The starting design is a 67-residue minibinder that sits against a bacterial 6-phosphogluconate phosphatase.

Target: MPPASLIIFDCDGVLIDSEILVCRLTSEELTRVGYPIGVDDVISRFAGRAEPSMIAEIERDWGRPVPPSYYKQIRWRIARSYPTELRAIPEVAETLAQVESPICVASSSYPEKLLAGLRITGLLNLFGDNVVSATRVAHGKPAPDVFIYAAGWMRTPVDECIVVEDSVPGVRAACAAGMRVLGFVGGRHCRPGHGAALLAAGAESVLERMGDLRSVVPEVFGERCFTPERGASIGNPSAVS

Starting design: MISEKELYKFLEKIAEKMTPEERFEMLESTGFFDDDDDDYSDDLSDAERDISIAFTIVLLENLPKDD

Folding the sequences together gives this model.
């Protein structure tokens, strides 16, 4: 197993703390239109789920359609909240400033949302042009496409890539790409048990804070990670000496 | 051709002439609210995409901030 030479980051819930913001606004707007639901319930039932799936469940429970005004108002509020309330995940800027290996972003978001979020939180300059949106590929997570595209963009073999992901579909996508993957649960939308779900999906370990990245992947911070000659050489032709 | 700073200044002038409702409608048309489940045409050139991204950022920064 060669040392990692590229870190590929998901964006939402890994670099920017966007999931908690959306969950709070969702709770407020659903409550306003007559479906009372607190933030903690939105997080536990719906965080990380696509809006159509959430709405279908709500309409089944409520017994009536969600009013059209919900859709316009939730979008309006998300847009107004992005520049004023969206925050970087803690320790991201400090940690990534210390990484010596190349880094990039691979996200399911449309480029307009992805780049806006990175710029608003002040993280875009860390990545430059190395930001890959799902519109570059045919199939979204859990298909491996976006991670394979990112590795090709960065000219890095898949077995030298490590992915940081907060979602089960994202972890599955990284595994399908043949890449190592670290689960991340430092976003405010993560609840007890989420780390276990990421491990079950194939994450090799789980980070609770972005700052823990150095202890798990020291090689990308400029520390040599040579394994002892025999104990660590992958497929060491038995140097039969 | 045009620098990123010049592009942003140009787009800011355009946004300043728009009503809040016009800014929101334009933001909806940029793909900001679109997820990978939407079937939008993805035939923008790289230059058109760069303009769309810049305009999205400008529009977001120029929405009314009142609740």
């Amino acid at each position: 197993m060669p040392p990692a030479s590229l870190i590929i980051f998901d964006c939402d819930g890994v670099l920017i703390d966007s999931e908690i913001l959306v969950c709070r606004l969702t709770s407020e707007e659903l409550t306003r239109v007559g479906y009372p639901i607190g933030v903690d319930d939105v997080i536990s039932r719906f965080a990380g789920r696509a809006e159509p799936s959430m709405i279908a469940e709500i309409e089944r429970d409520w017994g009536r359609p969600v009013p059209p005004s919900y859709y316009k108002q939730i979008r309006w509020r998300i847009a107004r909240s992005y520049p004023t309330e969206l925050r970087a995940i803690p320790e991201v800027a400090e940690t990534l400033a210390q990484v010596e290996s190349p880094i990039c972003v691979a996200s399911s978001s449309y480029p307009e949302k992805l780049l806006a979020g990175l710029r608003i939180t002040g993280l875009l300059n860390l990545f430059g042009d190395n930001v890959v949106s799902a519109t570059r590929v045919a199939h979204g997570k859990p298909a491996p496409d976006v991670f394979i595209y990112a590795a090709g963009w960065m000219r890095t073999p898949v077995d030298e890539c490590i992915v940081v992901e907060d979602s089960v579909p994202g972890v599955r996508a990284a595994c399908a790409a043949g890449m190592r993957v670290l689960g991340f649960v430092g976003g405010r939308h993560c609840r007890p048990g989420h780390g276990a779900a990421l491990l079950a999906a194939g994450a090799e370990s789980v980070l609770e804070r972005m700052g823990d990245l150095r202890s798990v992947v020291p090689e990308v911070f400029g520390e040599r990670c040579f394994t002892p000659e025999r104990g660590a050489s992958i497929g060491n032709p038995s140097a039969v000496s | 051709m045009i620098s990123e700073k010049e592009l942003y200044k140009f787009l800011e002038k355009i946004a300043e002439k728009m009503t809040p409702e016009e800014r929101f409608e334009m933001l909806e048309s940029t793909g900001f609210f679109d997820d990978d489940d939407d079937d939008y045409s993805d035939d923008l050139s790289d230059a058109e995409r760069d303009i769309s991204i810049a305009f999205t950022i400008v529009l977001l920064e120029n929405l009314p901030k009142d609740d």

The binder's third helix runs along target P111, E112, L115 and A116 and reaches A79 and R80, with binder D46 and R49 forming salt bridges to target R136 and E112. Binder F24, in the second helix, lies against target K72, R75 and W76. The loop between these helices sets F32, F33, D34 and Y40 against a patch that includes target R75, Y82, Y110 and K113. All structures and changes in binding here are computed, and none has been confirmed by measurement.

## Step 1: S41I, D46E, I57V

Is the binder predicted to bind better with S41I, D46E and I57V? No, far worse. Binder position 41 loses its faint touch on target Y110, and the longer E46 fails to keep the salt bridge to target R136. V57 still meets target A116 and R119. The lost bridge may matter, but this step cannot separate the mutations.

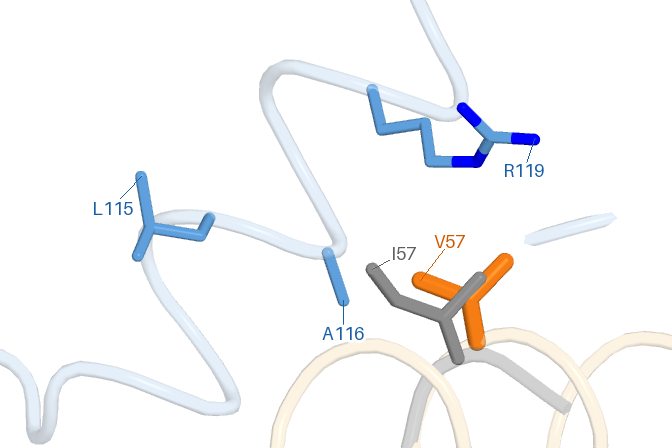
I57V beside target L115, A116 and R119, with the old side chain gray, the new one orange and target residues blue. In every panel, a dashed line is a polar contact in that particular model; some don't hold up in repeat predictions, and the text doesn't count them.

## Step 2: I57V

Is I57V alone a predicted improvement or regression over the running best? A regression. Valine keeps the third helix in contact with target A116 and R119, but it is a carbon shorter and probably fills the space less well. The drop is smaller than in step 1, suggesting that S41I, D46E or both also cost something.

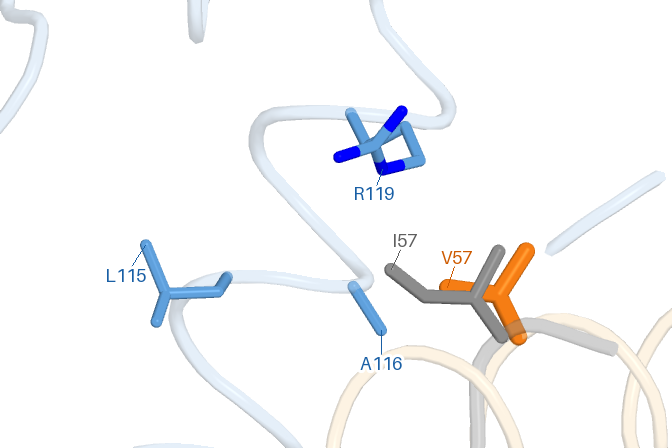
I57V with target L115, A116 and R119.

## Step 3: D34A

Weaker or stronger in the prediction: the binder with D34A? Stronger. Both side chains rest against target Y110, and alanine may suit the aromatic ring better because it brings no charge there. Nearby, binder F33 gains contact with target I78 while binder F32 leaves target A79. D34A joins the running best.

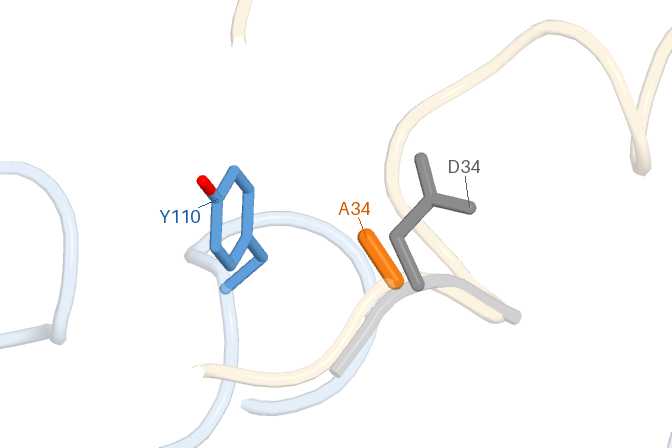
D34A next to target Y110.

## Step 4: L44I, T56R, L60G

Do L44I, T56R and L60G improve predicted binding? No, it is far worse, and the variant cannot be placed reliably on the target. Previously, binder L44 grazes target E112, T56 lies against it, and L60 covers target A79. Glycine removes a hydrophobic side chain and tends to loosen helices, while arginine may crowd the site, but neither is tested alone.

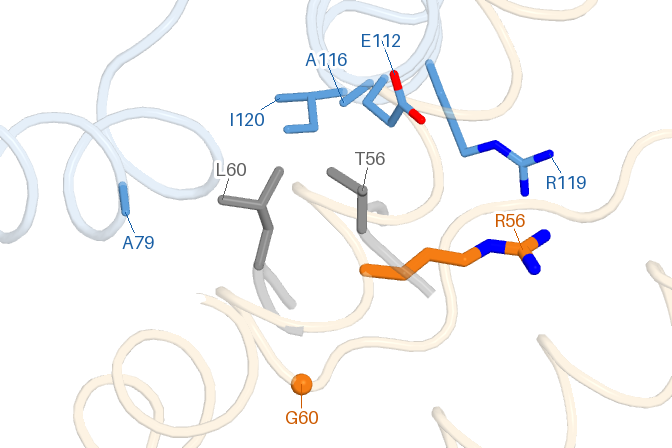
L60G and T56R laid onto the earlier design's pose, with target A79, E112, A116, R119 and I120.

## Step 5: F24Y, F33E, Y40F

For predicted binding, is the variant with F24Y, F33E and Y40F an improvement or a regression? A large regression, with no dependable bound structure. In the running best, binder F24 meets target R75 and W76, F33 meets target R75 and I78, and Y40 meets target Y110. Replacing the F33 ring with a charge is the most drastic change and a plausible, unproven cause.

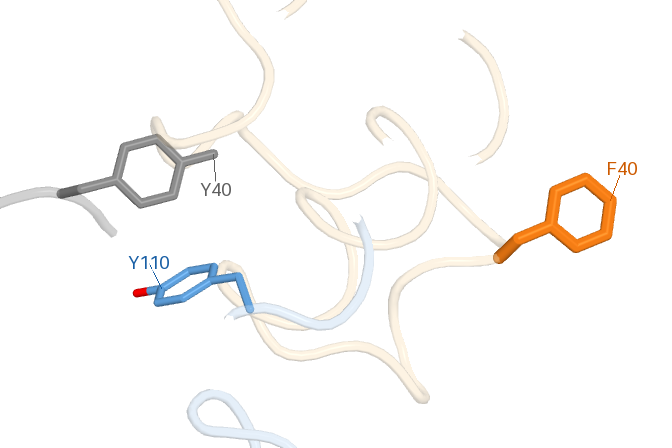
Y40F laid onto the earlier design's pose, with target Y110.

## Step 6: F32D

Is binding expected to be weaker or stronger with F32D? Much weaker. The binder's phenylalanine lies against target Y82, E112 and K113. Aspartate keeps K113 and hydrogen-bonds to target S109 and the Y110 backbone, but gives up Y82 and E112. Binder E28 and F33 also lose target R75. The new polar contacts apparently cannot replace a large nonpolar ring.

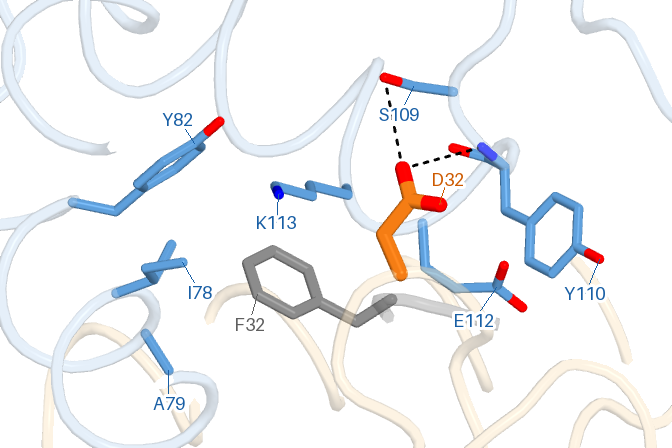
F32D among target I78, A79, Y82, S109, Y110, E112 and K113.

## Step 7: R49E

Does the binder bind better with R49E, as modelled? No, far worse, and its position becomes uncertain. Binder R49 lies over target P111 and forms a salt bridge with target E112. Reversing the charge likely turns that attraction into repulsion.

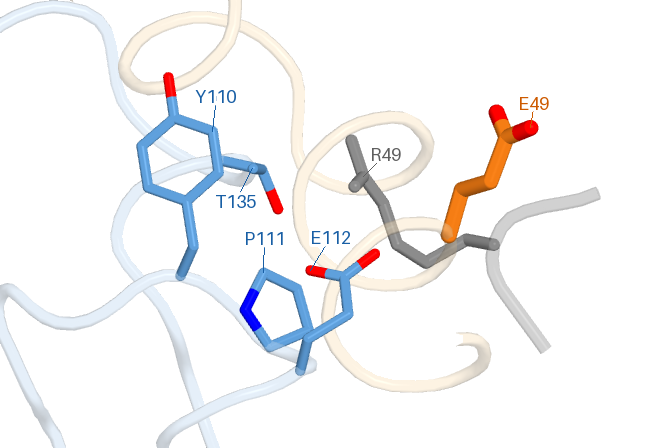
R49E laid onto the earlier design's pose, with target Y110, P111, E112 and T135.

## Step 8: L27A

Is L27A a computed improvement or regression in binding? A large regression. Binder L27, in the second helix, only brushes target A79, and alanine makes no lasting contact. Farther away, binder D46 loses its bridge to target R136 and R49 leaves target P111. The leucine may therefore matter mainly by supporting the binder's shape.

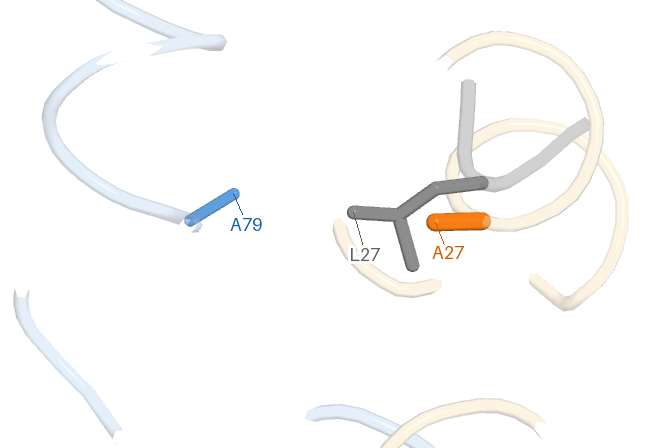
L27A near target A79.

## Step 9: T30K

Weaker or stronger, by prediction: the binder with T30K? Much weaker, with no reliable placement on the target. Binder T30, in the loop, only just reaches target E112. Lysine looks like a natural partner for that glutamate, so the contacts do not explain the result.

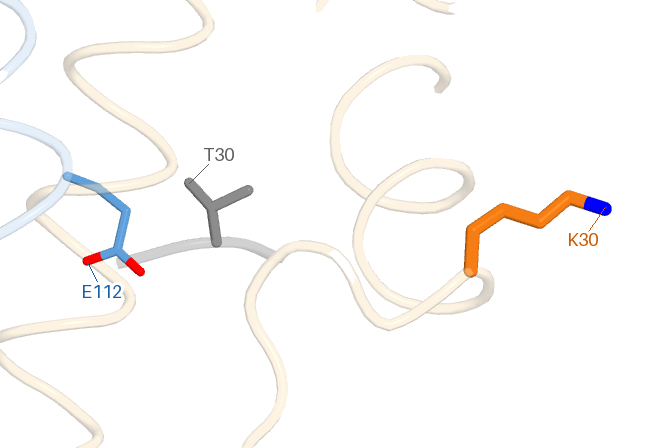
T30K laid onto the earlier design's pose, with target E112.

## Step 10: F24L, A34E, D36A

Is predicted binding better with F24L, A34E and D36A? No, about the same. Binder L24 keeps target R75 and W76, while E34 only grazes target Y110. Binder D36 lies against target S108, whereas A36 forms a backbone hydrogen bond with it and reaches target Y110, A134 and T135. Gains and losses may cancel, and the running best stays unchanged.

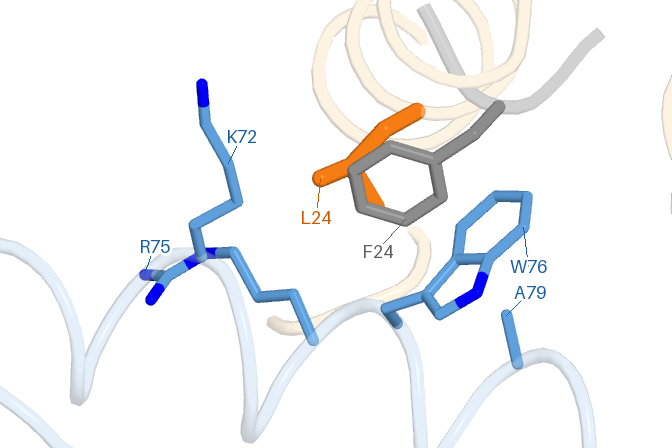
F24L with target K72, R75, W76 and A79.

## Step 11: D36F

Is D36F expected to be an improvement or a regression in binding? An improvement. The binder loop trades its contact with target S108 for a ring against target E51, R75 and I78, plus a backbone hydrogen bond to R75. Binder D35 gains a salt bridge to target K113, although E28 loses its bridge to target R75. The ring probably helps by covering I78 and the nonpolar stems of the charged side chains. D36F is carried forward.

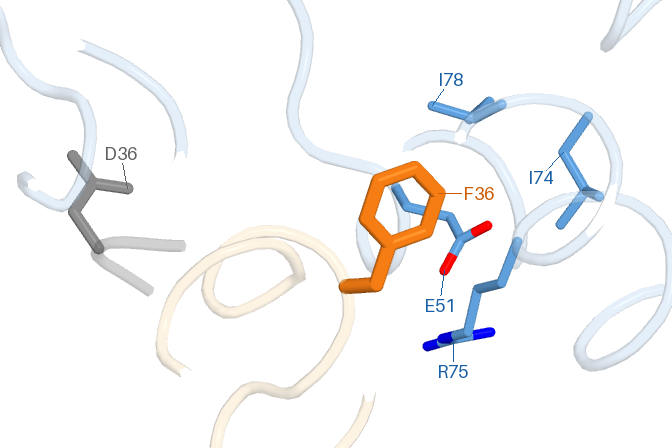
D36F with target E51, I74, R75 and I78, the old binder laid onto the new pose.

## Step 12: E28M, D66V, D67P

Is modelled binding weaker or stronger with E28M, D66V and D67P? Stronger. Binder E28 has by now paired with target K72. M28 merely brushes target R75, and binder E25 takes over the salt bridge. In the binder's tail, position 66 has no lasting contact before or after, and 67 loses a light touch on target W76 and R80. Shedding negative charge might help, but the contacts offer no clear explanation. All three mutations enter the running best.

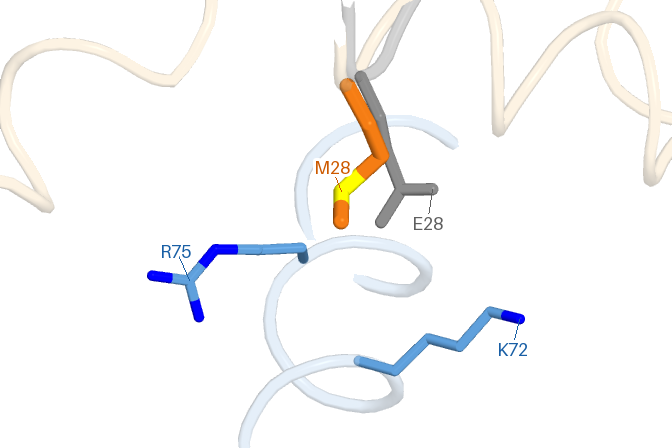
E28M near target K72 and R75.

## Step 13: Y40F

Does Y40F give better predicted binding? No, about the same, so tyrosine stays. Either ring rests against target Y110, suggesting that the hydroxyl adds little. This also points toward F24Y or F33E as the trouble in step 5, although the surrounding loop has since changed.

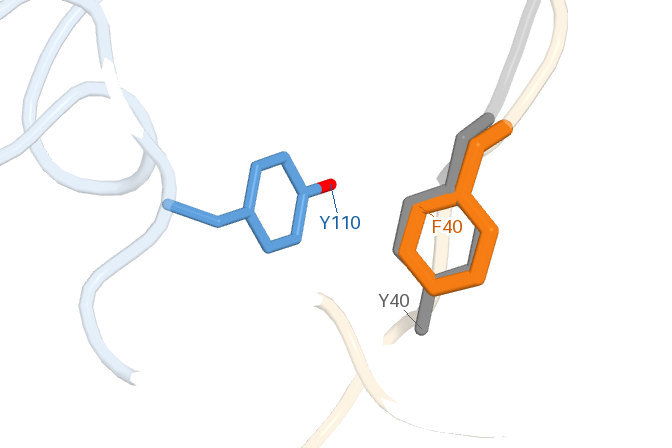
Y40F against target Y110.

## Step 14: F32L, D35V, F36Y

Are F32L, D35V and F36Y together a predicted improvement or regression? A large regression. Binder L32 keeps target K113 but loses Y82 and E112. V35 gives up the aspartate's hydrogen bond to target S109 and salt bridge to K113. Y36 meets target A50 and E51, leaving R75 and I78. Any of these losses could contribute.

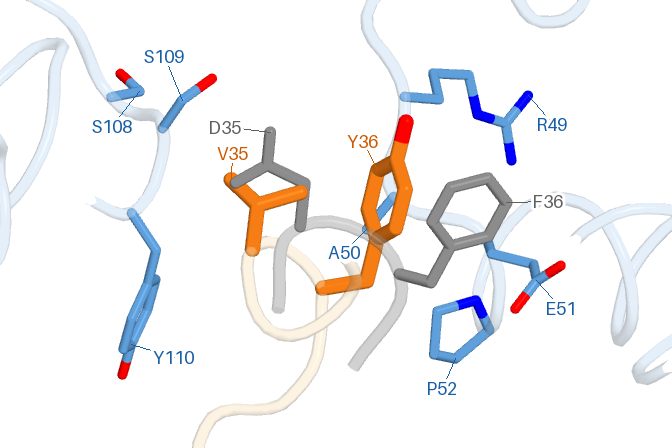
F36Y and D35V with target R49, A50, E51, P52, S108, S109 and Y110.

## Step 15: D35E

Weaker or stronger, as computed: the binder with D35E? Neither. Like aspartate, glutamate hydrogen-bonds to target S109, pairs with target K113 and sits near the negative target D12. Its added contacts with S109 bring no clear gain, so either acid seems to serve, and D35 stays.

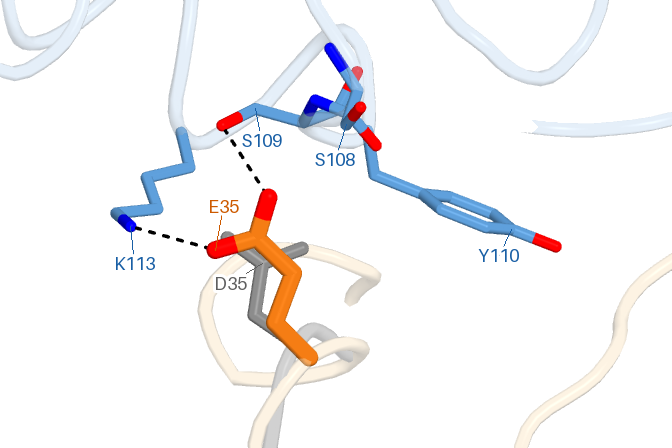
D35E with target S108, S109, Y110 and K113.

## What this target wants

The best design is the one from step 12, carrying E28M, D34A, D36F, D66V and D67P. It is predicted to bind far better than the start, with a confidently modelled interface.

Final design: MISEKELYKFLEKIAEKMTPEERFEMLMSTGFFADFDDDYSDDLSDAERDISIAFTIVLLENLPKVP

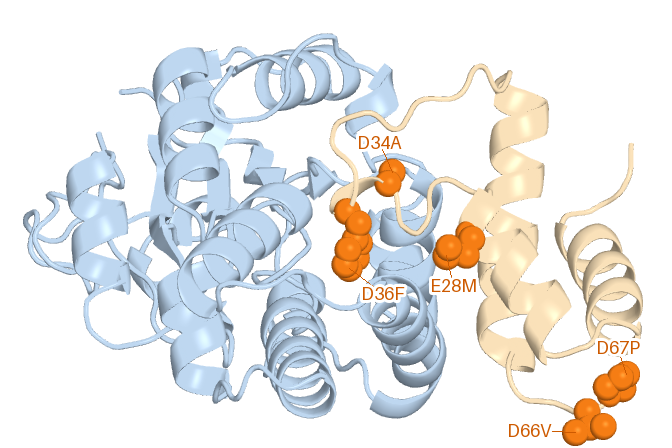
The final complex, with the target pale blue, the binder pale orange and side chains that differ from the start as orange spheres.

The predictions favor a binder loop rich in aromatic rings: F32 against target Y82, E112 and K113, F36 against target E51, R75 and I78, and either tyrosine or phenylalanine at 40 against target Y110. Binder F33 and F24 also cover target R75, though neither is tested alone. Alanine is preferred to aspartate at binder position 34, and either acid at 35 can pair with target K113.

Along the binder's third helix, they favor a positive R49 facing target E112 and isoleucine over valine at 57, against target A116 and R119. Binder D46 and L60 are sensible to keep, on weaker evidence from combined mutations.

The predictions argue against a negative charge at binder position 32 or 49, alanine at 27 and lysine at 30. The last two show that a residue can matter greatly even when it hardly reaches the target.